The target is an antitoxin Xre/MbcA/ParS-like toxin-binding domain-containing protein from an unclassified Polaromonas.

Target sequence: MDSQYDAKFIEDLQEAGLAPMLSPTRYISALGIDAKTLARNAGVPVSAVTKAPDAANIQRYLRNNLRVIKAAYDVSGGDLAKSLHWFRTEPLPMFGQRTAEQMVSAGQVDDVIRLIDSFHAGAAG

Starting nanobody, numbered sequentially along the chain: QVQLVESGGGLVQVGGSLRLSCVVSGSDFYYYRVGWYRQAPGKRREMVADINGLPFSNYAGSVKGRFTISRDNAKKTSYLQMNNVKPEDTGVYYCRLSRSRSYWGQGTQVTVSS

Structure prediction before any mutation:
């Protein structure tokens, strides 16, 4: 399950013939956002999204987003749509009502992962 | 002291709808899983639905598609929306708050009439 998610979802976001490079355009489409939003979240000019998609800061931002999305996917019982919606929209009280997306934009990816991991331990208790 | 108070139970016609509420006090509500359980006369208490703080939810097969669990973290409240109710849904509904240990409410009676 986890390996299938990782391979399939990541492959769908990669540039054709340029793996493992991630496509900002495919990411934008998968999340239902626009280039302006991605650029703002990644801290780059809008033009960089199309003209420098391989830039290290864009690629690092996309990879960090996917880390969080995968962690949510695992806890959701394998529901990608719910995980993407949560990633973008759910305000997190312990983080000042910021979303997971906003936390990653602020460089606080590990804090979000620790939060998600805390819900794994509460199974069937 | 953690306290859970269920409300919203009552008499409902087959095919009808009812909304249960569970108000929680005395806890870091967000970090707890909230569950709804039910017990019919002569039967064991069974899980109906639960939801964590993220929130992600799970349902018993017998209620999937008919019941919806939700939570409002600001109000420290969980809701169970019961639609298209059946006679088998009759019972006492309990709210459960769980993390490392569990807390239970006193229950609210739901009676489905023909």
């Amino acid at each position: 399950m986890d390996s299938q998610y990782d391979a399939k979802f990541i492959e769908d976001l990669q540039e054709a013939g340029l793996a493992p490079m991630l496509s900002p355009t495919r990411y934008i489409s998968a999340l239902g956002i626009d280039a302006k939003t991605l650029a703002r979240n990644a801290g780059v000019p809008v033009s960089a999204v199309t003209k420098a998609p391989d830039a290290a800061n864009i690629q690092r931002y996309l990879r960090n987003n996917l880390r969080v999305i995968k962690a949510a996917y695992d806890v959701s019982g394998g529901d990608l749509a719910k995980s993407l919606h949560w990633f973008r929209t759910e305000p997190l009280p312990m983080f000042g009502q910021r979303t997971a997306e906003q936390m990653v934009s602020a460089g606080q990816v590990d804090d979000v992962i620790r939060l998600i991991d805390s819900f794994h331990a509460g199974a069937a208790g | 002291q953690v306290q859970l108070v269920e409300s919203g139970g009552g008499l409902v016609q087959v095919g009808g709808s009812l909304r249960l509420s569970c108000v929680v006090s005395g806890s870091d509500f967000y970090y707890y899983r909230v569950g709804w359980y039910r017990q019919a006369p002569g039967k064991r208490r069974e899980m109906v639905a639960d939801i964590n703080g993220l929130p992600f939810s799970n349902y018993a097969g017998s209620v999937k598609g008919r019941f919806t669990i939700s939570r409002d973290n600001a109000k420290k409240t969980s809701y169970l929306q019961m639609n298209n109710v059946k006679p088998e849904d009759t019972g006492v509904y309990y709210c459960r708050l769980s993390r490392s240990r569990s807390y239970w409410g006193q229950g609210t009676q739901v009676t489905v009439s023909s």

All structures and binding outcomes here are computed predictions, not experimental measurements.

The first variant is Tyr31Arg, in the binder's CDR1, where the tyrosine only grazes target Met94, Leu115 and Phe119. It scores below the starting sequence. The model cannot place it confidently, so there are no new contacts to read. A charged side chain may be hard to accommodate beside these nonpolar residues with the loops arranged as they are.

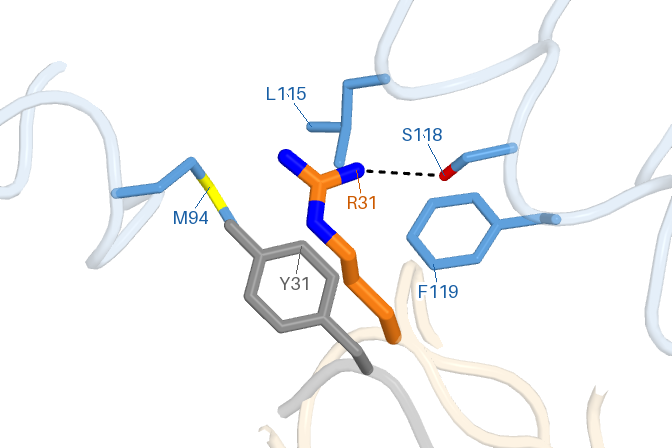
Tyr31Arg near target Met94, Leu115, Ser118 and Phe119, with the old side chain gray, the new one orange and target residues blue. These views use one predicted model apiece and draw its polar contacts as dashes; a bond that most other predictions lack is treated as absent in the text.

Gly53Asn adds a side chain to a CDR2 residue that lightly touches target Phe119. Predicted affinity is lower, and no reliable binding geometry emerges. Glycine takes little space and allows unusual backbone angles, either of which this loop may need.

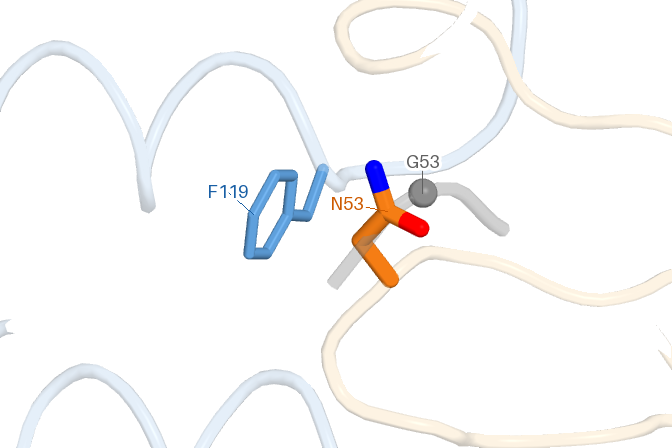
Gly53Asn beside target Phe119.

Arg33Ile replaces a CDR1 arginine in marginal contact with target Phe119, Gly122 and Ala123. This variant is a better predicted binder and becomes the parent sequence. The isoleucine rests against target Ala123. In this arrangement of the loops, a compact hydrocarbon side chain probably suits that small nonpolar surface better than a long, charged one.

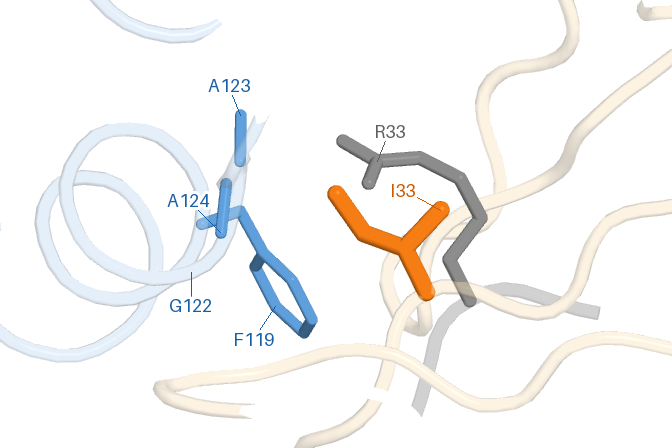
Arg33Ile with target Phe119, Gly122, Ala123 and Ala124.

Tyr30Phe + Tyr31Leu + Pro55Arg + Ser57Lys alters both CDR1 and CDR2. In the parent sequence, Tyr30 lies against target Pro93, Met94 and Leu115, while Tyr31 skims Met94, Leu115, Ser118 and Phe119. Binder Pro55 meets target Glu90, and binder Ser57 just reaches target Lys82. The variant scores far below the parent sequence and has no dependable pose. Losing the tyrosine hydroxyls or putting a lysine near target Lys82 could hurt, but the replacements cannot be judged separately.

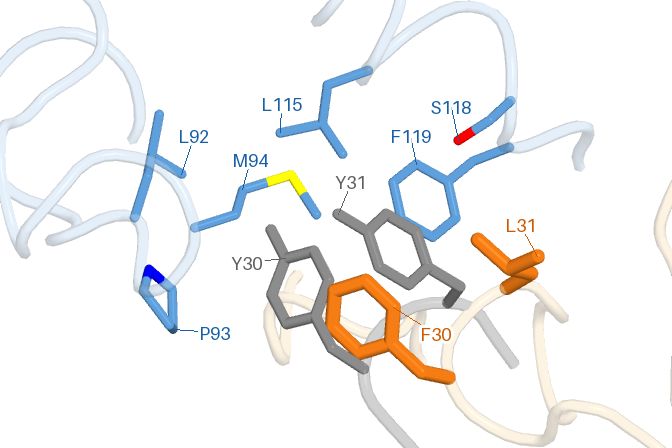
Tyr30Phe + Tyr31Leu with target Leu92, Pro93, Met94, Leu115, Ser118 and Phe119.

Asn52Leu + Leu54Asn + Pro55Thr + Ser57Asn rewrites much of CDR2. Asn52 sits against target Phe119. Leu54 contacts target Trp86, Leu115, Ile116 and Phe119, with a backbone hydrogen bond to Trp86. Pro55 touches target Glu90, and Ser57 brushes target Lys82. The variant outperforms the parent sequence in silico, and all four replacements are carried forward.

Leu52 keeps the contact with target Phe119, while Asn54 now lies against target Glu90 and hydrogen-bonds to it through the backbone. Thr55 nestles against target Lys82, His85 and Trp86 and bonds to Glu90 through both backbone and side chain. Asn57 does the same with target Lys82. Elsewhere, binder Tyr30 gains hydrogen bonds to target Trp86 and Glu90, and binder Phe56 loses touch with target Ala72. The loop seems to have reseated so that polar groups meet the target's charges, helped perhaps by the backbone NH that threonine has and proline lacks. The credit belongs to the set as a whole.

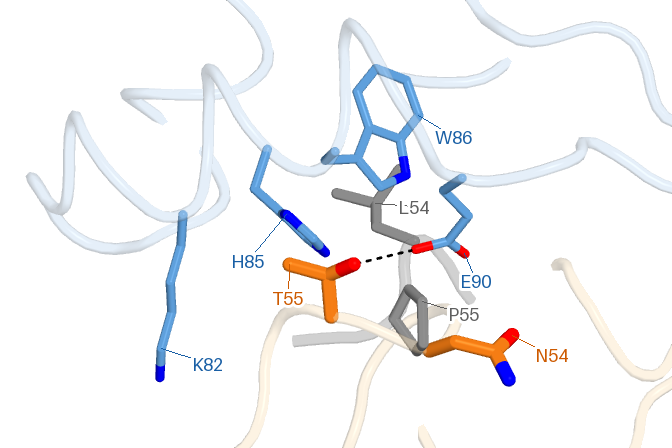
Leu54Asn + Pro55Thr with target Lys82, His85, Trp86 and Glu90, the old binder laid onto the new pose.

Tyr31Arg + Ile33Arg revisits CDR1. Tyr31 now leans on target Met94 and Leu115, and Ile33 has no consistent target contact. Predicted affinity is much higher, making this the new parent sequence. Arg31 lies along target Leu115 and Ser118 and hydrogen-bonds to the serine, while the restored Arg33 only grazes target Val75. Binder Leu52 also picks up Val75, and Arg99 in CDR3 gains a hydrogen bond to the backbone of target Ser118.

Arginine can lay its hydrocarbon stem on a leucine and still offer hydrogen bonds at its tip, which plausibly suits this spot. The very first variant had both these arginines and differs only in CDR2, so their value appears to depend on the rebuilt loop.

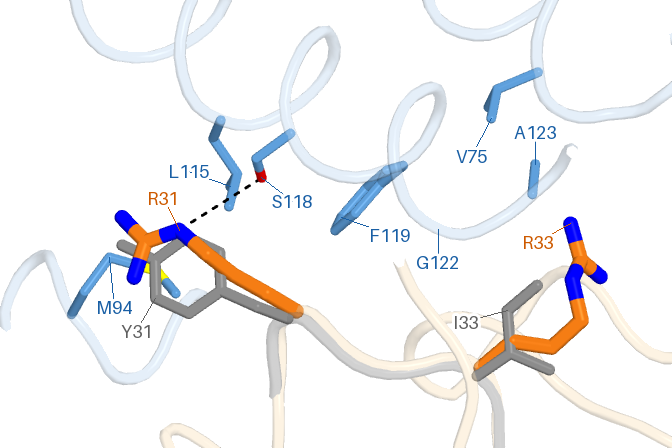
Tyr31Arg + Ile33Arg with target Val75, Met94, Leu115, Ser118, Phe119, Gly122 and Ala123.

Leu52Asn + Thr55Gly changes the CDR2 leucine that contacts target Val75 and Phe119, along with the threonine that touches target Lys82, His85 and Trp86 and bonds to Glu90. The result is much less likely to bind, by the model, which finds no convincing placement. Asparagine is a weaker match for a greasy patch, and glycine has no hydroxyl to offer the glutamate, so either could be responsible.

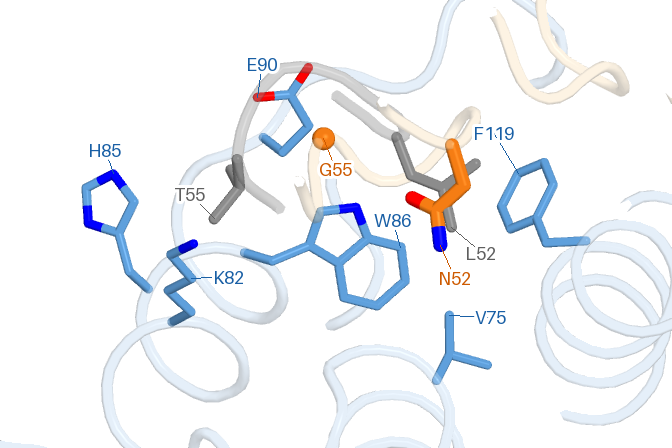
Thr55Gly + Leu52Asn with target Val75, Lys82, His85, Trp86, Glu90 and Phe119.

In Leu52Ile + Phe56Asp, the same leucine over target Val75 and Phe119 is exchanged together with a CDR2 phenylalanine that spans target Val75, Ser76, Lys82, Ser83 and Trp86. This is a far poorer predicted binder, with no trustworthy pose. Swapping a broad aromatic ring for a small, charged carboxylate is the likelier cause, although isoleucine's different branching may also matter.

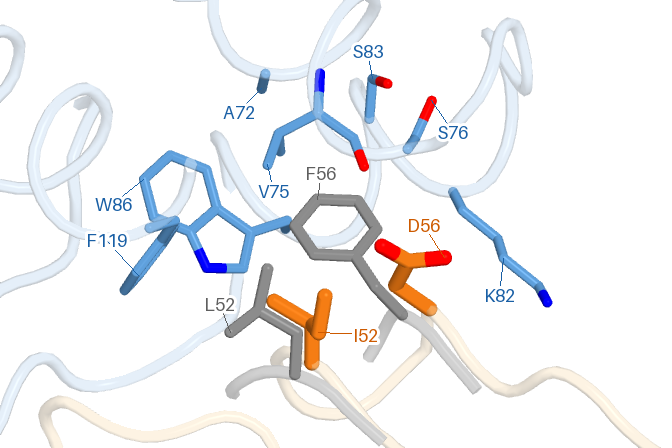
Phe56Asp + Leu52Ile, laid onto the earlier design's pose, with target Ala72, Val75, Ser76, Lys82, Ser83, Trp86 and Phe119.

Phe56Pro + Arg99Asp pairs a replacement of that ring, set between target Val75 and Trp86, with one in CDR3. There, Arg99 hydrogen-bonds to the backbone of target Ser118 and lies against target Gly122, the two backbones sharing a hydrogen bond. The variant badly underperforms in silico and cannot be positioned with confidence. Proline covers less surface and constrains the loop, while aspartate cannot donate a side-chain hydrogen bond as arginine does. Both may contribute.

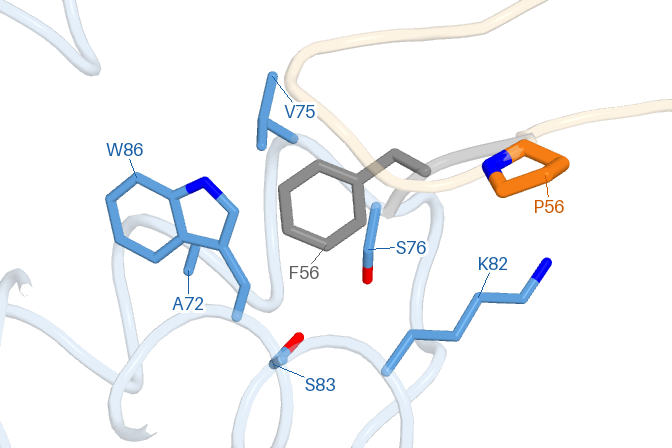
Phe56Pro, laid onto the earlier design's pose, with target Ala72, Val75, Ser76, Lys82, Ser83 and Trp86.

Gly53Tyr + Asn54Thr alters the CDR2 residues beside target Glu90, which the glycine skims and the asparagine touches and holds through a backbone hydrogen bond. Predicted affinity is far lower. Tyr53 reaches target Trp86, Glu90, Leu92, Leu115 and Phe119, and Thr54 keeps the earlier contacts while adding a side-chain bond to Glu90. However, binder Tyr30 loses its hydrogen bond to target Trp86 and its packing against Glu90 and Leu115. The new ring may compete with Tyr30 for space, or the loss of Asn54 may unsettle it. Extra contacts do not guarantee a better prediction.

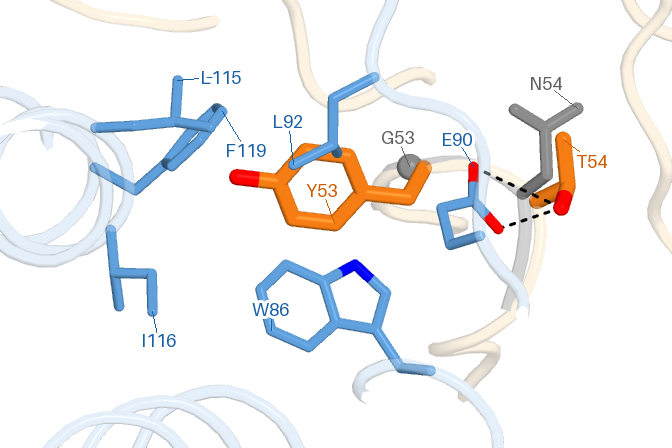
Gly53Tyr + Asn54Thr with target Trp86, Glu90, Leu92, Leu115, Ile116 and Phe119.

Arg31Phe + Thr55Gly replaces the CDR1 arginine along target Leu115 and Ser118, and the CDR2 threonine among target Lys82, His85, Trp86 and Glu90. It scores well below the parent sequence, and its placement is uncertain. Neither new residue can make a side-chain hydrogen bond, so losing the links to target Ser118 and Glu90 is a reasonable explanation.

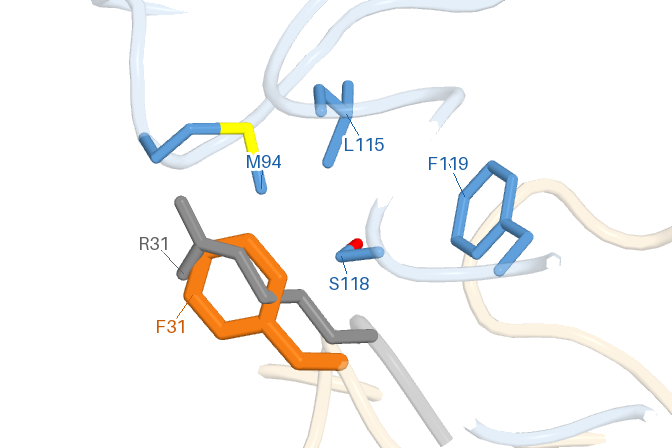
Arg31Phe with target Met94, Leu115, Ser118 and Phe119.

Arg99Phe changes only the CDR3 arginine that hydrogen-bonds to the backbone at target Ser118 and Gly122. By the model, this variant is less likely to bind. The ring sits against both residues but keeps neither bond. Binder Leu52 also loses target Val75, and binder Phe56 loses target Ser83. Exposed backbone near the end of this target helix probably wants a hydrogen-bond donor more than nonpolar cover.

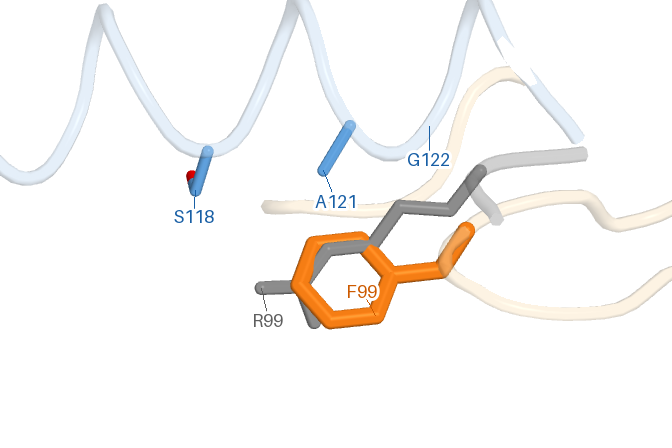
Arg99Phe with target Ser118, Ala121 and Gly122.

Ser100Gly trims a CDR3 residue in faint contact with target Ala121 and Gly122. Predicted affinity is essentially unchanged, and the parent sequence is retained. The glycine still grazes target Ala121, and the serine hydroxyl appears to contribute little.

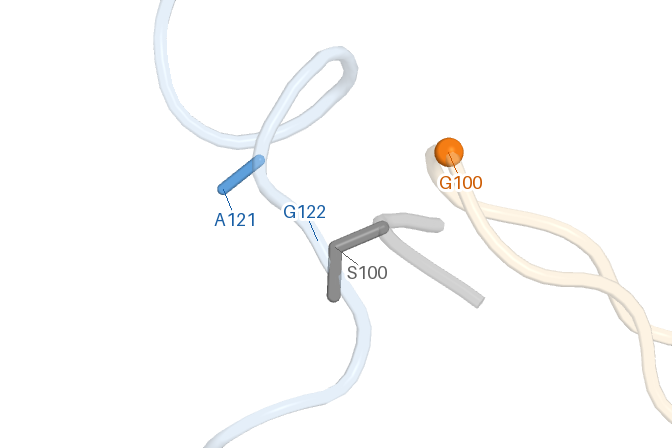
Ser100Gly with target Ala121 and Gly122.

Thr55Tyr enlarges the CDR2 residue that fits against target Lys82, His85 and Trp86 and hydrogen-bonds to Glu90. The variant underperforms the parent sequence in silico. Tyrosine contacts target His85, Trp86 and Glu90 and bonds to Thr89, but gives up Lys82 and the hydrogen bonds to Glu90. Binder Asn54 gains a bond to that glutamate, apparently without making up the loss. Threonine's advantage is probably that it holds its hydroxyl close to the backbone, where both can engage the same target residue.

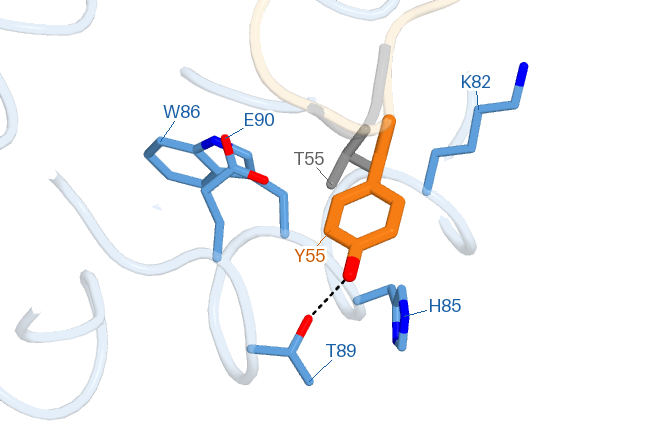
Thr55Tyr with target Lys82, His85, Trp86, Thr89 and Glu90.

Arg33Gly + Arg99Lys replaces the CDR1 arginine that brushes target Val75 and the CDR3 arginine bonded to target Ser118 and Gly122. Predicted affinity is much lower, and the model settles on no clear pose. Lysine keeps the charge but may not reproduce arginine's hydrogen-bond geometry, and glycine could loosen the base of CDR1. Their effects cannot be separated here.

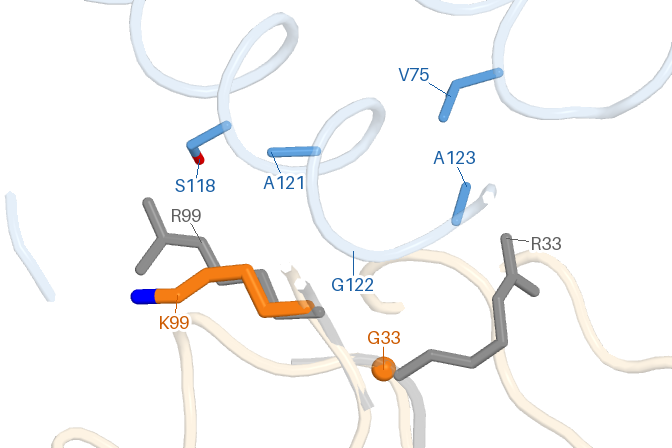
Arg99Lys + Arg33Gly, laid onto the earlier design's pose, with target Val75, Ser118, Ala121, Gly122 and Ala123.

Asn54Leu restores the starting residue at a CDR2 position that touches target Glu90 and bonds to it through the backbone. This is a much poorer predicted binder. Leucine keeps both interactions, yet binder Tyr30 loses its hydrogen bonds to target Trp86 and Glu90, along with its packing against the glutamate. Asn54 therefore seems to help hold Tyr30 in place, which also fits the disruption seen in the variant carrying Thr54.

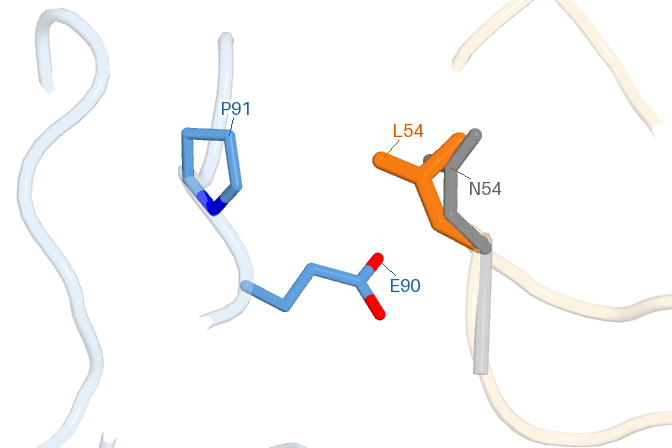
Asn54Leu with target Glu90 and Pro91.

Leu52His + Thr55Arg acts on the CDR2 leucine against target Val75 and Phe119 and the threonine bonded to target Glu90. The variant scores far below the parent sequence, without a credible pose. Arginine might pair with the glutamate in principle, but it is long and would sit near target Lys82, while histidine brings polarity to a nonpolar patch. Either could account for the drop.

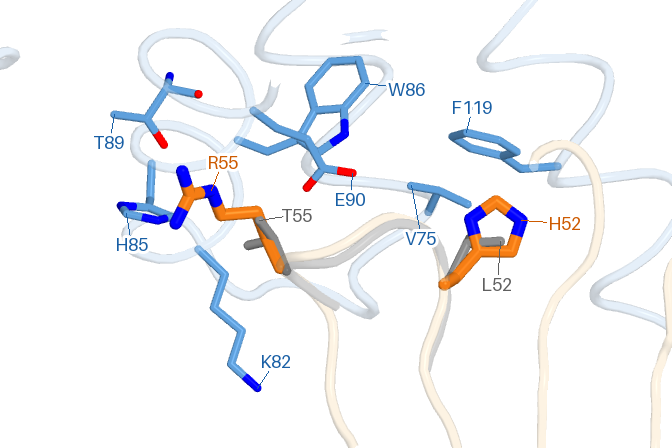
Leu52His + Thr55Arg, laid onto the earlier design's pose, with target Val75, Lys82, His85, Trp86, Thr89, Glu90 and Phe119.

Ser100Thr adds a methyl group to the CDR3 serine that skims target Ala121 and Gly122. It scores about level with the parent sequence, which is kept. Threonine makes only a glancing contact with target Gly122, consistent with a peripheral position that tolerates small residues.

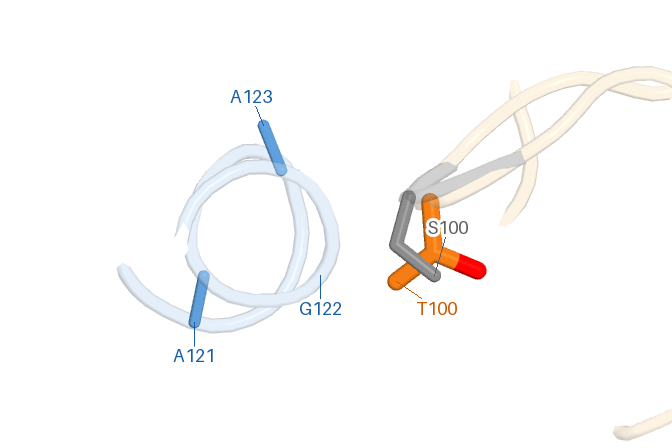
Ser100Thr with target Ala121, Gly122 and Ala123.

The best design overall carries Tyr31Arg + Asn52Leu + Leu54Asn + Pro55Thr + Ser57Asn, with position 33 back at its original arginine. It is a far better predicted binder than the starting nanobody, and its interface is modelled with confidence.

Its sequence is: QVQLVESGGGLVQVGGSLRLSCVVSGSDFYRYRVGWYRQAPGKRREMVADILGNTFNNYAGSVKGRFTISRDNAKKTSYLQMNNVKPEDTGVYYCRLSRSRSYWGQGTQVTVSS

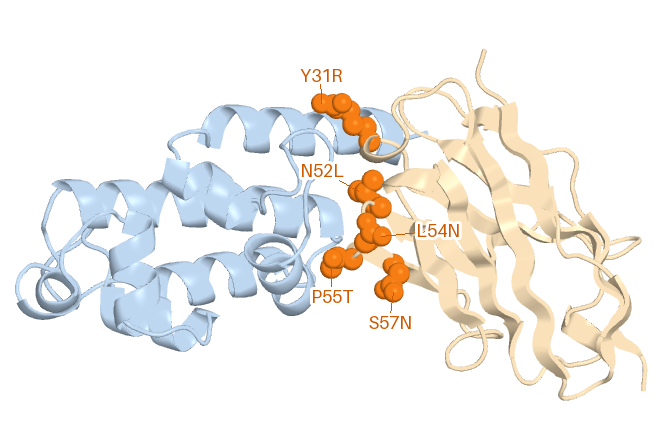
The whole final complex, with the target pale blue, the binder pale orange and side chains that differ from the start as orange spheres.

Against this target, the predictions favor a CDR2 that combines nonpolar cover with short polar side chains. Binder Leu52 covers target Val75 and Phe119, and Phe56 supplies an aromatic ring between target Val75 and Trp86, though both were only changed alongside other residues. Binder Asn54 and Thr55 engage target Glu90, and Asn57 bonds to target Lys82.

Outside that loop, the model favors keeping binder Tyr30 hydrogen-bonded to target Trp86 and Glu90, with its ring against Leu92, Pro93, Met94, Leu115 and Phe119. Framework Asn73 of the binder also touches target Pro93. With this CDR2 in place, arginines at binder positions 31 and 99 suit target Ser118 and the nearby backbone, while position 100 accepts glycine, serine or threonine.

The predictions argue against enlarging binder Gly53, putting leucine at 54 or a bulky residue at 55, giving up the ring at 56, or trading the hydrogen bonds of Arg99 for nonpolar contact. They also disfavor replacements that dislodge Tyr30, even when the new residue makes contacts of its own.